# Mutating a minibinder against an HPt domain

Target, an HPt domain-containing protein from Mortierellaceae: MTTIATHSEPAPQLVKVDNEVDDDVETDPEVDEDYEVNNEIIDHATFDQLLEMDDEEDHEFSKSLVWDYFGQAEQTFEDLNTAMSGLDFSELSRLGHFLKGSSAALGLVKIRESCERLQHYGSRKGPEGIETVPDNEAGELIRALLSQMRQEYDEASSYLKAIYEEQ

Starting minibinder, 74 residues: MPSEDEKDEFRELVLRRLRRLKEEGEIDEEVFDRMIDNIDLVIDLFFYIKNMNVDTIEEYVDEVVSALERIAFR

Predicted starting complex, target first:
Amino acid sequence: MTTIATHSEPAPQLVKVDNEVDDDVETDPEVDEDYEVNNEIIDHATFDQLLEMDDEEDHEFSKSLVWDYFGQAEQTFEDLNTAMSGLDFSELSRLGHFLKGSSAALGLVKIRESCERLQHYGSRKGPEGIETVPDNEAGELIRALLSQMRQEYDEASSYLKAIYEEQ
Amino acid sequence: MPSEDEKDEFRELVLRRLRRLKEEGEIDEEVFDRMIDNIDLVIDLFFYIKNMNVDTIEEYVDEVVSALERIAFR
């Protein structure tokens, strides 16, 4: 929703057309549904498996796991920054492996791919894990990658929060 | 940081508890089979997200079994 009230965007968005529904679709609320699925941010086929573990219409279980992931991911980014400051390539690769597993389990495809690349660079390999690269080049690649991963995480976490906060 | 050996140990603890539930008549063979079909999915979610370690593994066995029951009865 949002209209646009207000805005901005290629507007139309926001023109809140009353064509909203309601007719027999319960909720008013605002949860006006037609929430657009964006498989570029998360793989909904994977994420929907987590939703199947909830009780019907109660997403407390899946929400708890997602929020645990947020806390874990934030800590992991702090640890990555610390490892980067010390140029601890082995630690960068291990943290990449860990974050890859948790991100994959939730369907966070961009973060998973970036974590795989982080593992390769931490092992001093190129992006496909094949060529060997010098330490200074690996360090430069990792620094850029960490910035990219933060952006990917911020996008994914905002998307996931929007899914749950309409409840 | 958890390791793959710790994940294998966690899986074995969950399996033992499911087998015990079946032996004690708490779940039947059909329910057991559906839980087994989903065991690795649920193990991965808990293992990678709950940041488990040796000292907490047994605390999560009950939660995993509960999640498997919800899937098996849907």

The site is mostly helical. The target's Leu50, Met53, Phe61, Leu65, Tyr69, Ala105 and Leu106 form a hydrophobic patch, bordered by polar residues such as Asp68 and Gln72 and an acidic loop around Asp54. The binder lays its second helix across the patch, while its third helix reaches target Met53 and its N-terminus meets target Phe98.

All structures and binding changes here are computed rather than measured. Each step mutates the reference, meaning the best binder so far.

## Leu45Glu, Ala67Phe, Ile71Met and Arg74Lys

Binder Leu45 rests against target Leu50, Met53 and Ala105. Ala67 grazes target Phe61, Ile71 meets target Met53, and Arg74 reaches target Asp54 and Glu56. How would affinity compare with all four mutated?

Predicted affinity is lower, so the starting design stays. Glu45 keeps leucine's neighbours and adds target Leu65, Phe67 meets target Met53 and Phe61, and Lys74 has no stable partner. Burying glutamate's charge is a plausible cost, though no mutation is isolated.

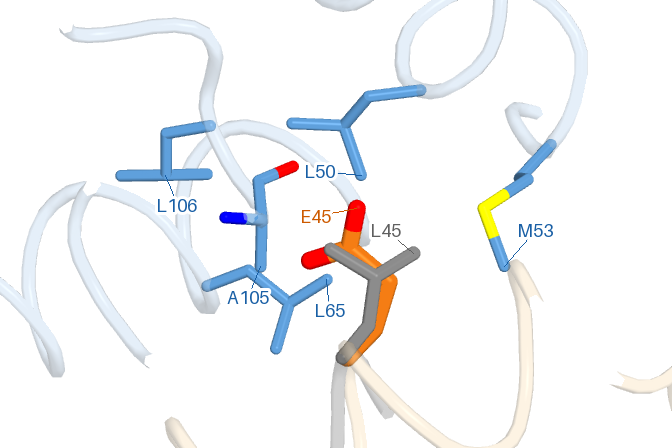
Leu45Glu, with the old side chain gray, the new one orange, and target Leu50, Met53, Leu65, Ala105 and Leu106 blue. Throughout, dashed lines are the polar contacts of just the one model drawn; the text counts only contacts that most of the models share.

## Lys50Glu

Binder Lys50 lies against target Leu65 and forms a salt bridge with target Asp68. Is the binder worse after Lys50Glu?

No, it is predicted to bind about the same, and lysine stays. Glu50 still touches target Leu65 but puts a negative charge near Asp68. The salt bridge apparently contributes little, perhaps because water screens it.

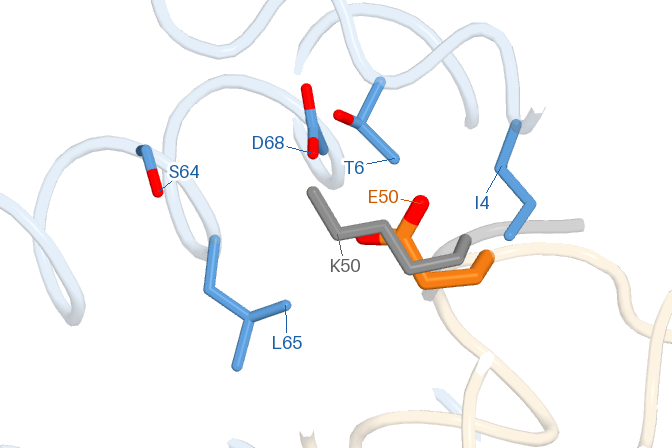
Lys50Glu beside target Ser64, Leu65 and Asp68.

## Ile49Phe

Binder Ile49 nestles among target Leu65, Asp68, Tyr69, Ser102 and Leu106, and its backbone hydrogen-bonds to target Gln72. Is binding enhanced by Ile49Phe?

No, modelled binding is diminished, and the mutation is dropped. The ring reaches target Ala105 but loses the Asp68 contact and the Gln72 bond. It may be too bulky for the helix to sit as before.

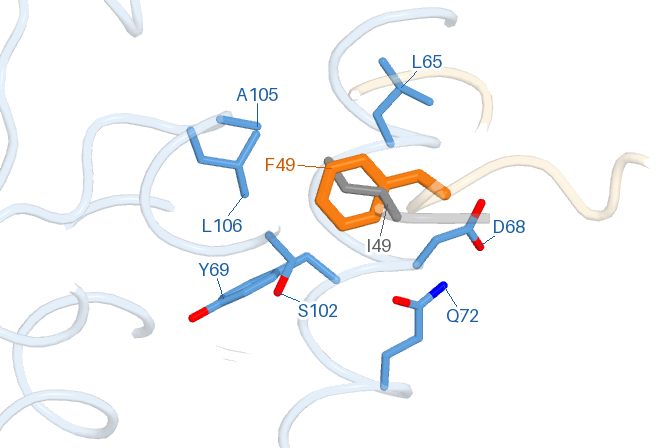
Ile49Phe among target Leu65, Asp68, Tyr69, Gln72 and Ala105.

## Leu45Ile, Ile49Tyr, Arg70Met and Arg74Asn

Binder Leu45 and Ile49 cover the hydrophobic patch, while Arg70 and Arg74 hydrogen-bond to the target backbone at Met53 and Asp54. Does replacing all four help or harm?

It harms predicted binding greatly, and none is kept. The variant cannot be placed reliably on the target, so its contacts are unknown. Crowding by Tyr49 would fit the phenylalanine result, but any of the four could contribute.

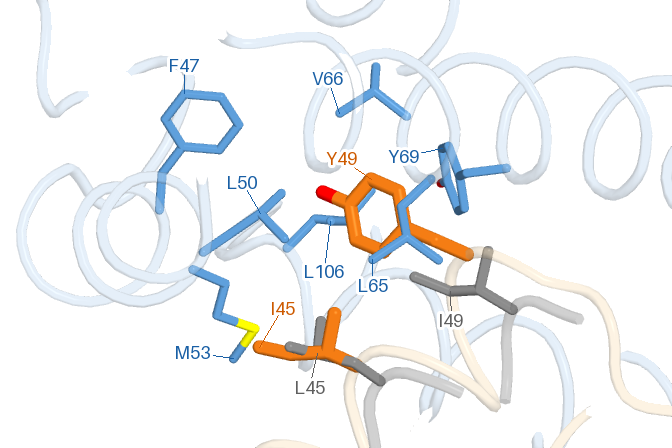
Ile49Tyr and Leu45Ile laid onto the reference's pose, with target Leu50, Met53, Leu65, Tyr69 and Leu106.

## Arg74Gly

The binder's last residue, Arg74, bonds to the backbone of target Asp54 and leans on target Glu56. Is Arg74Gly likely to improve, impair or maintain binding?

It is expected to maintain binding, and the reference stands. Gly74 makes no lasting contact, which suggests that arginine's hold on the acidic loop is dispensable.

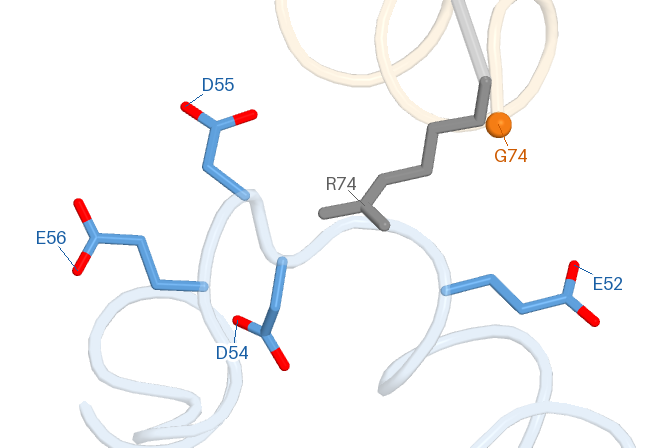
Arg74Gly near target Glu52, Asp54, Asp55 and Glu56.

## Ile49Val

Ile49Val trims one carbon from the binder side chain lying between target Leu65, Asp68, Tyr69, Ser102 and Leu106. How would affinity compare?

Computed affinity is roughly unchanged, and isoleucine stays. Valine retains target Leu65, Tyr69 and the Gln72 backbone bond while giving up the rest. A smaller branched side chain seems sufficient here.

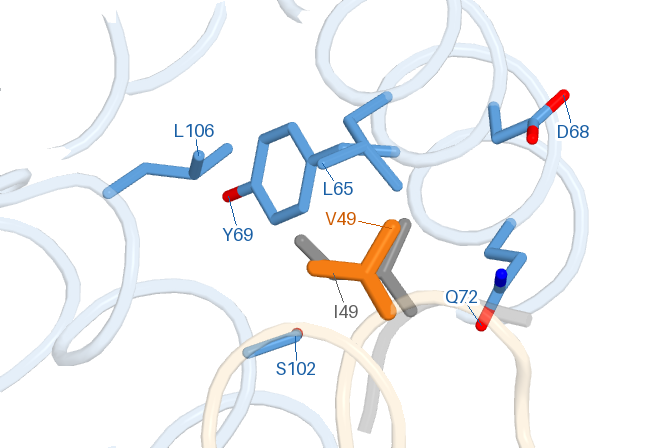
Ile49Val among target Leu65, Tyr69, Gln72, Ser102 and Leu106.

## Arg74Ala

Arg74Ala leaves only a methyl group where the binder's arginine reaches target Asp54 and Glu56. Does this make a worse binder?

No, predicted binding is about the same, and arginine remains. Ala74 only brushes target Glu52. As with glycine, the likely explanation is that a mobile chain end contributes little.

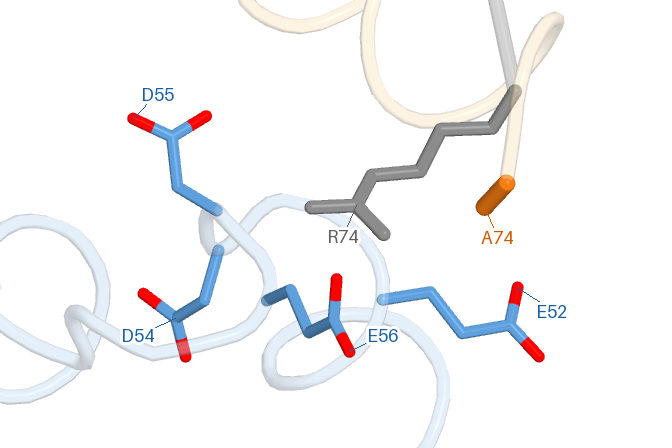
Arg74Ala near target Glu52, Asp54, Asp55 and Glu56.

## Asn51Gly

Binder Asn51, in the loop after the second helix, lightly touches target Gln72 and Phe98. Does Asn51Gly enhance binding?

No, modelled binding is essentially unaltered, and the mutation is left behind. Glycine has no regular partner, but there was probably little to lose.

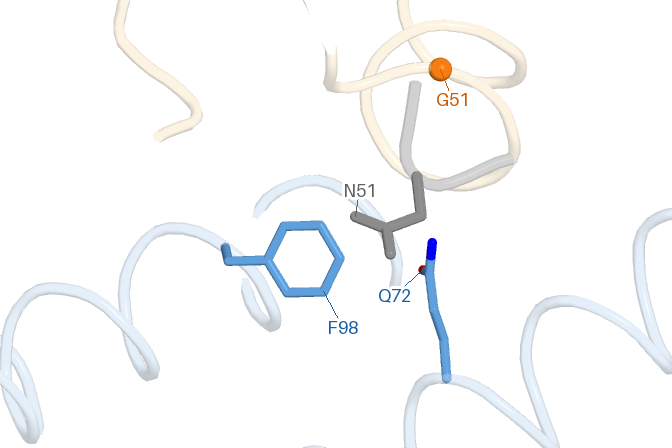
Asn51Gly beside target Gln72 and Phe98.

## Asn38Lys

Asn38, on the binder's second helix, has no consistent contact with the target. Does Asn38Lys help or harm?

It helps predicted binding, and this variant becomes the reference. Lys38 merely skims target Gln49, so the contacts do not explain the gain. A positive charge may suit the acidic target surface nearby.

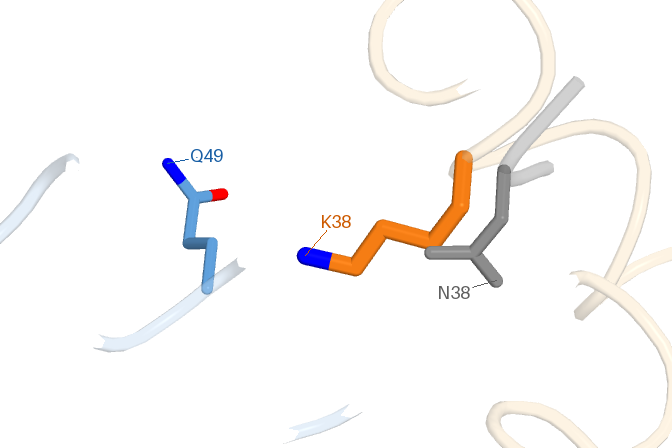
Asn38Lys beside target Gln49.

## Leu45Phe, Tyr48Trp, Ile49Ala and Lys50His

On the binder's second helix, Leu45 and Ile49 occupy the hydrophobic patch, Tyr48 covers target Gly101 and Ser102, and Lys50 pairs with target Asp68. Should mutating all four improve, impair or maintain binding?

They are expected to impair it severely, and are discarded. No dependable bound arrangement emerges. Enlarging two side chains while shrinking a neighbour may spoil the helix's fit, though the blame cannot be divided.

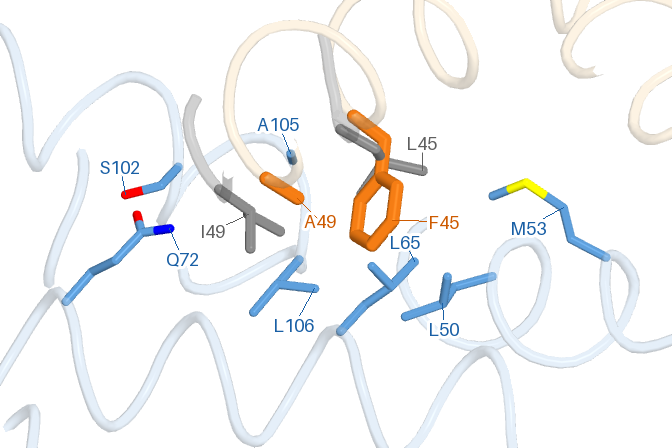
Leu45Phe and Ile49Ala with target Leu50, Met53, Leu65, Ser102 and Leu106.

## Ser3Glu, Val42Leu, Phe46Tyr and Asn51Gln

Ser3, in the binder's first helix, has no stable partner. Val42 touches target Met53, Phe46 meets target Phe61, and Asn51 now rests on target Phe98. How would a version with these four mutations compare?

Its predicted affinity is higher, and all four enter the reference. Glu3 hydrogen-bonds to target His97, and the longer Leu42 spans target Met53 and Phe61. Tyr46 and Gln51 keep their predecessors' partners. Elsewhere, binder Arg70 gains a salt bridge to target Asp55, while binder Met1 and Pro2 release target Phe98. The new polar links or fuller packing could be responsible, but no single mutation can be credited.

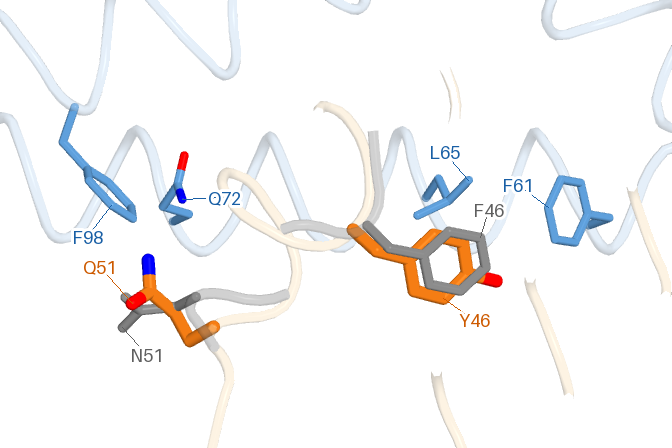
Asn51Gln and Phe46Tyr with target Phe61, Leu65, Gln72 and Phe98.

## Tyr46Asn

Binder Tyr46 sits against the ring of target Phe61. Is the binder worse after Tyr46Asn?

Yes, it is predicted to bind far worse, so tyrosine stays. Asn46 holds no contact with the target, probably because a short, polar amide cannot replace a broad aromatic face.

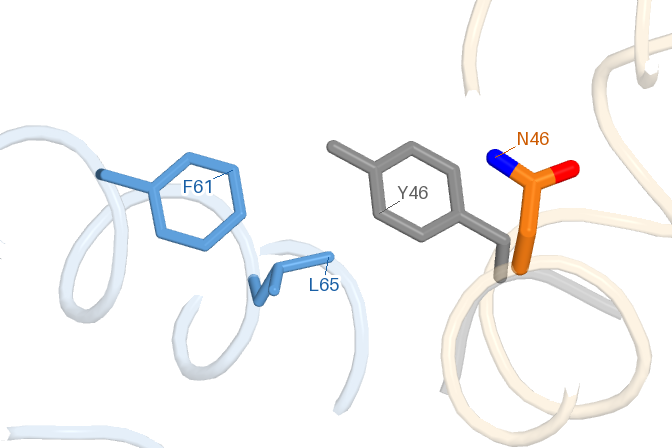
Tyr46Asn beside target Phe61 and Leu65.

## Leu45Phe

In the current reference, binder Leu45 touches target Leu65 and Ala105. Is binding enhanced by Leu45Phe alone?

No, computed binding is sharply diminished, and leucine stays. The ring adds target Leu50 and Leu106, but binder Ile49 loses target Leu106 and binder Glu3 loses its bond to target His97. The extra bulk seems to displace other parts of the interface, so touching more residues need not mean fitting better.

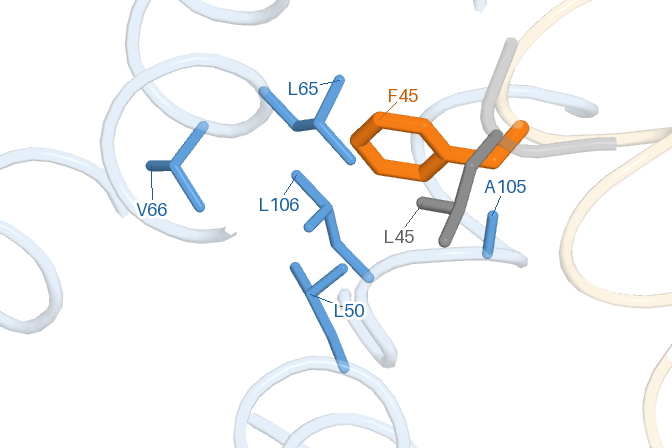
Leu45Phe among target Leu50, Leu65, Val66, Ala105 and Leu106.

## Tyr46His

Tyr46His puts a different aromatic ring where the binder's tyrosine meets target Phe61. Does it help or harm?

It does great harm to modelled binding and is not kept. Like asparagine, histidine makes no sustained contact. The position appears to need a larger, more hydrophobic ring.

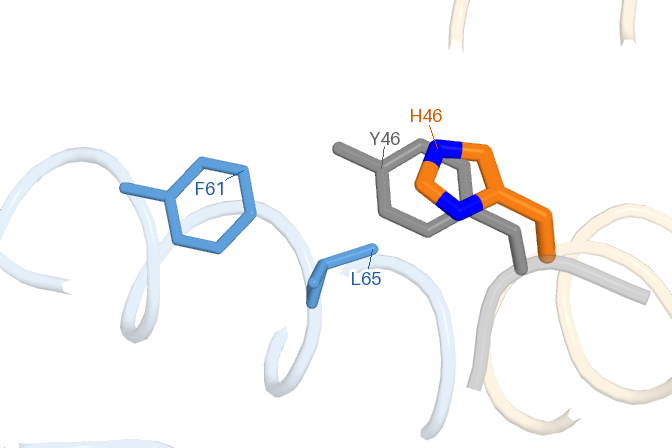
Tyr46His beside target Phe61 and Leu65.

## Glu3Leu, Ile49Trp, Arg70Ile and Arg74Met

Binder Glu3 bonds to target His97, and Ile49 contacts target Asp68, Tyr69, Ser102 and Leu106. The two arginines bond to the target backbone from Glu52 to Asp54, with Arg70 also pairing with target Asp55. Are these mutations likely to improve, impair or maintain binding?

A large impairment is predicted, so the reference holds. All four new side chains touch the target, but those polar links vanish, as does the salt bridge from binder Lys50 to target Asp68. Both these losses and tryptophan's bulk may contribute.

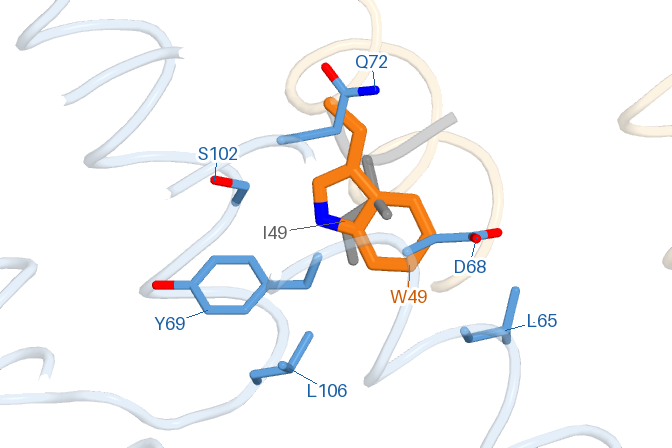
Ile49Trp among target Leu65, Asp68, Tyr69, Ser102 and Leu106.

## Phe47Asn

Binder Phe47 lies on the second helix without any persistent target contact. How would affinity compare after Phe47Asn?

Predicted affinity is far lower, and phenylalanine stays. Asn47 has no target partner either, and binder Arg74 loses a bond to the backbone of target Glu52, which hardly explains so large a drop. Phe47 may instead support the binder's own fold.

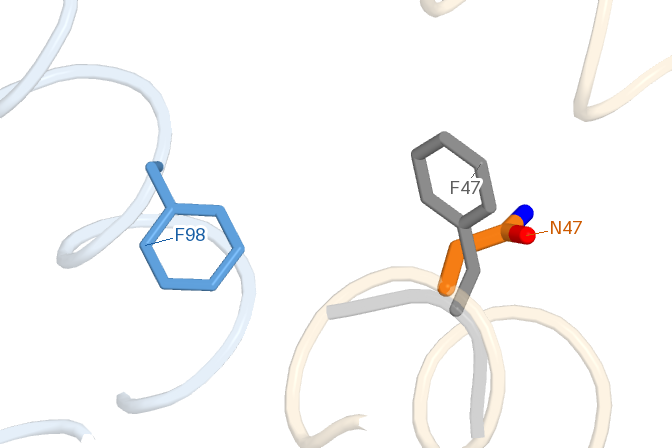
Phe47Asn with target Phe98.

## Ile71Tyr

Ile71, on the binder's third helix, rests on target Met53. Does Ile71Tyr make the binder worse?

No, it is predicted to bind better and becomes the reference. Tyr71 keeps target Met53 and extends to Glu52. A ring with a polar tip plausibly suits this boundary between hydrophobic and charged surface.

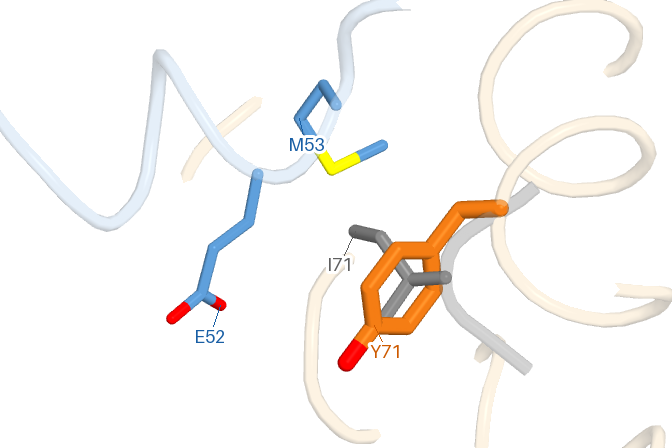
Ile71Tyr beside target Glu52 and Met53.

## Which design comes out best?

The best carries Ser3Glu, Asn38Lys, Val42Leu, Phe46Tyr, Asn51Gln and Ile71Tyr. It is predicted to bind far better than the starting design, and its interface is modelled with confidence.

Its sequence: MPEEDEKDEFRELVLRRLRRLKEEGEIDEEVFDRMIDKIDLLIDLYFYIKQMNVDTIEEYVDEVVSALERYAFR

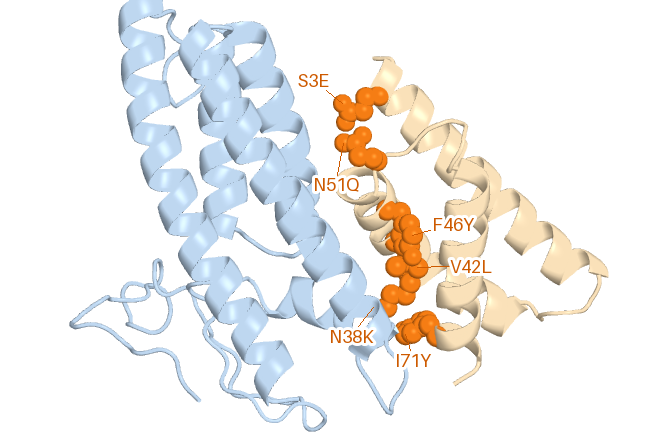
The whole final complex, with the target pale blue, the binder pale orange, and side chains that differ from the start as orange spheres.

## What does this target want from a binder?

The predictions favor a closely fitted hydrophobic face on the binder's second helix. That means leucine at 45 against target Leu65, Ala105 and Leu106, isoleucine or valine at 49 against target Tyr69, and tyrosine or phenylalanine at 46 against target Phe61. Binder Leu41, Leu42 and Tyr48 complete the face, though none is tested alone.

Around the rim, they favor tyrosine at 71 and lysine at 38, which forms a salt bridge with target Glu52 in the final model. Glutamate at 3 reaches target His97, but is favored only as part of a group. Binder positions 50, 51 and 74 tolerate the single mutations tried.

The predictions argue against aromatic bulk at 45 or 49, smaller polar side chains at 46 and, less certainly, a charge at 45. They also favor keeping binder Phe47, even though it has no stable contact with the target.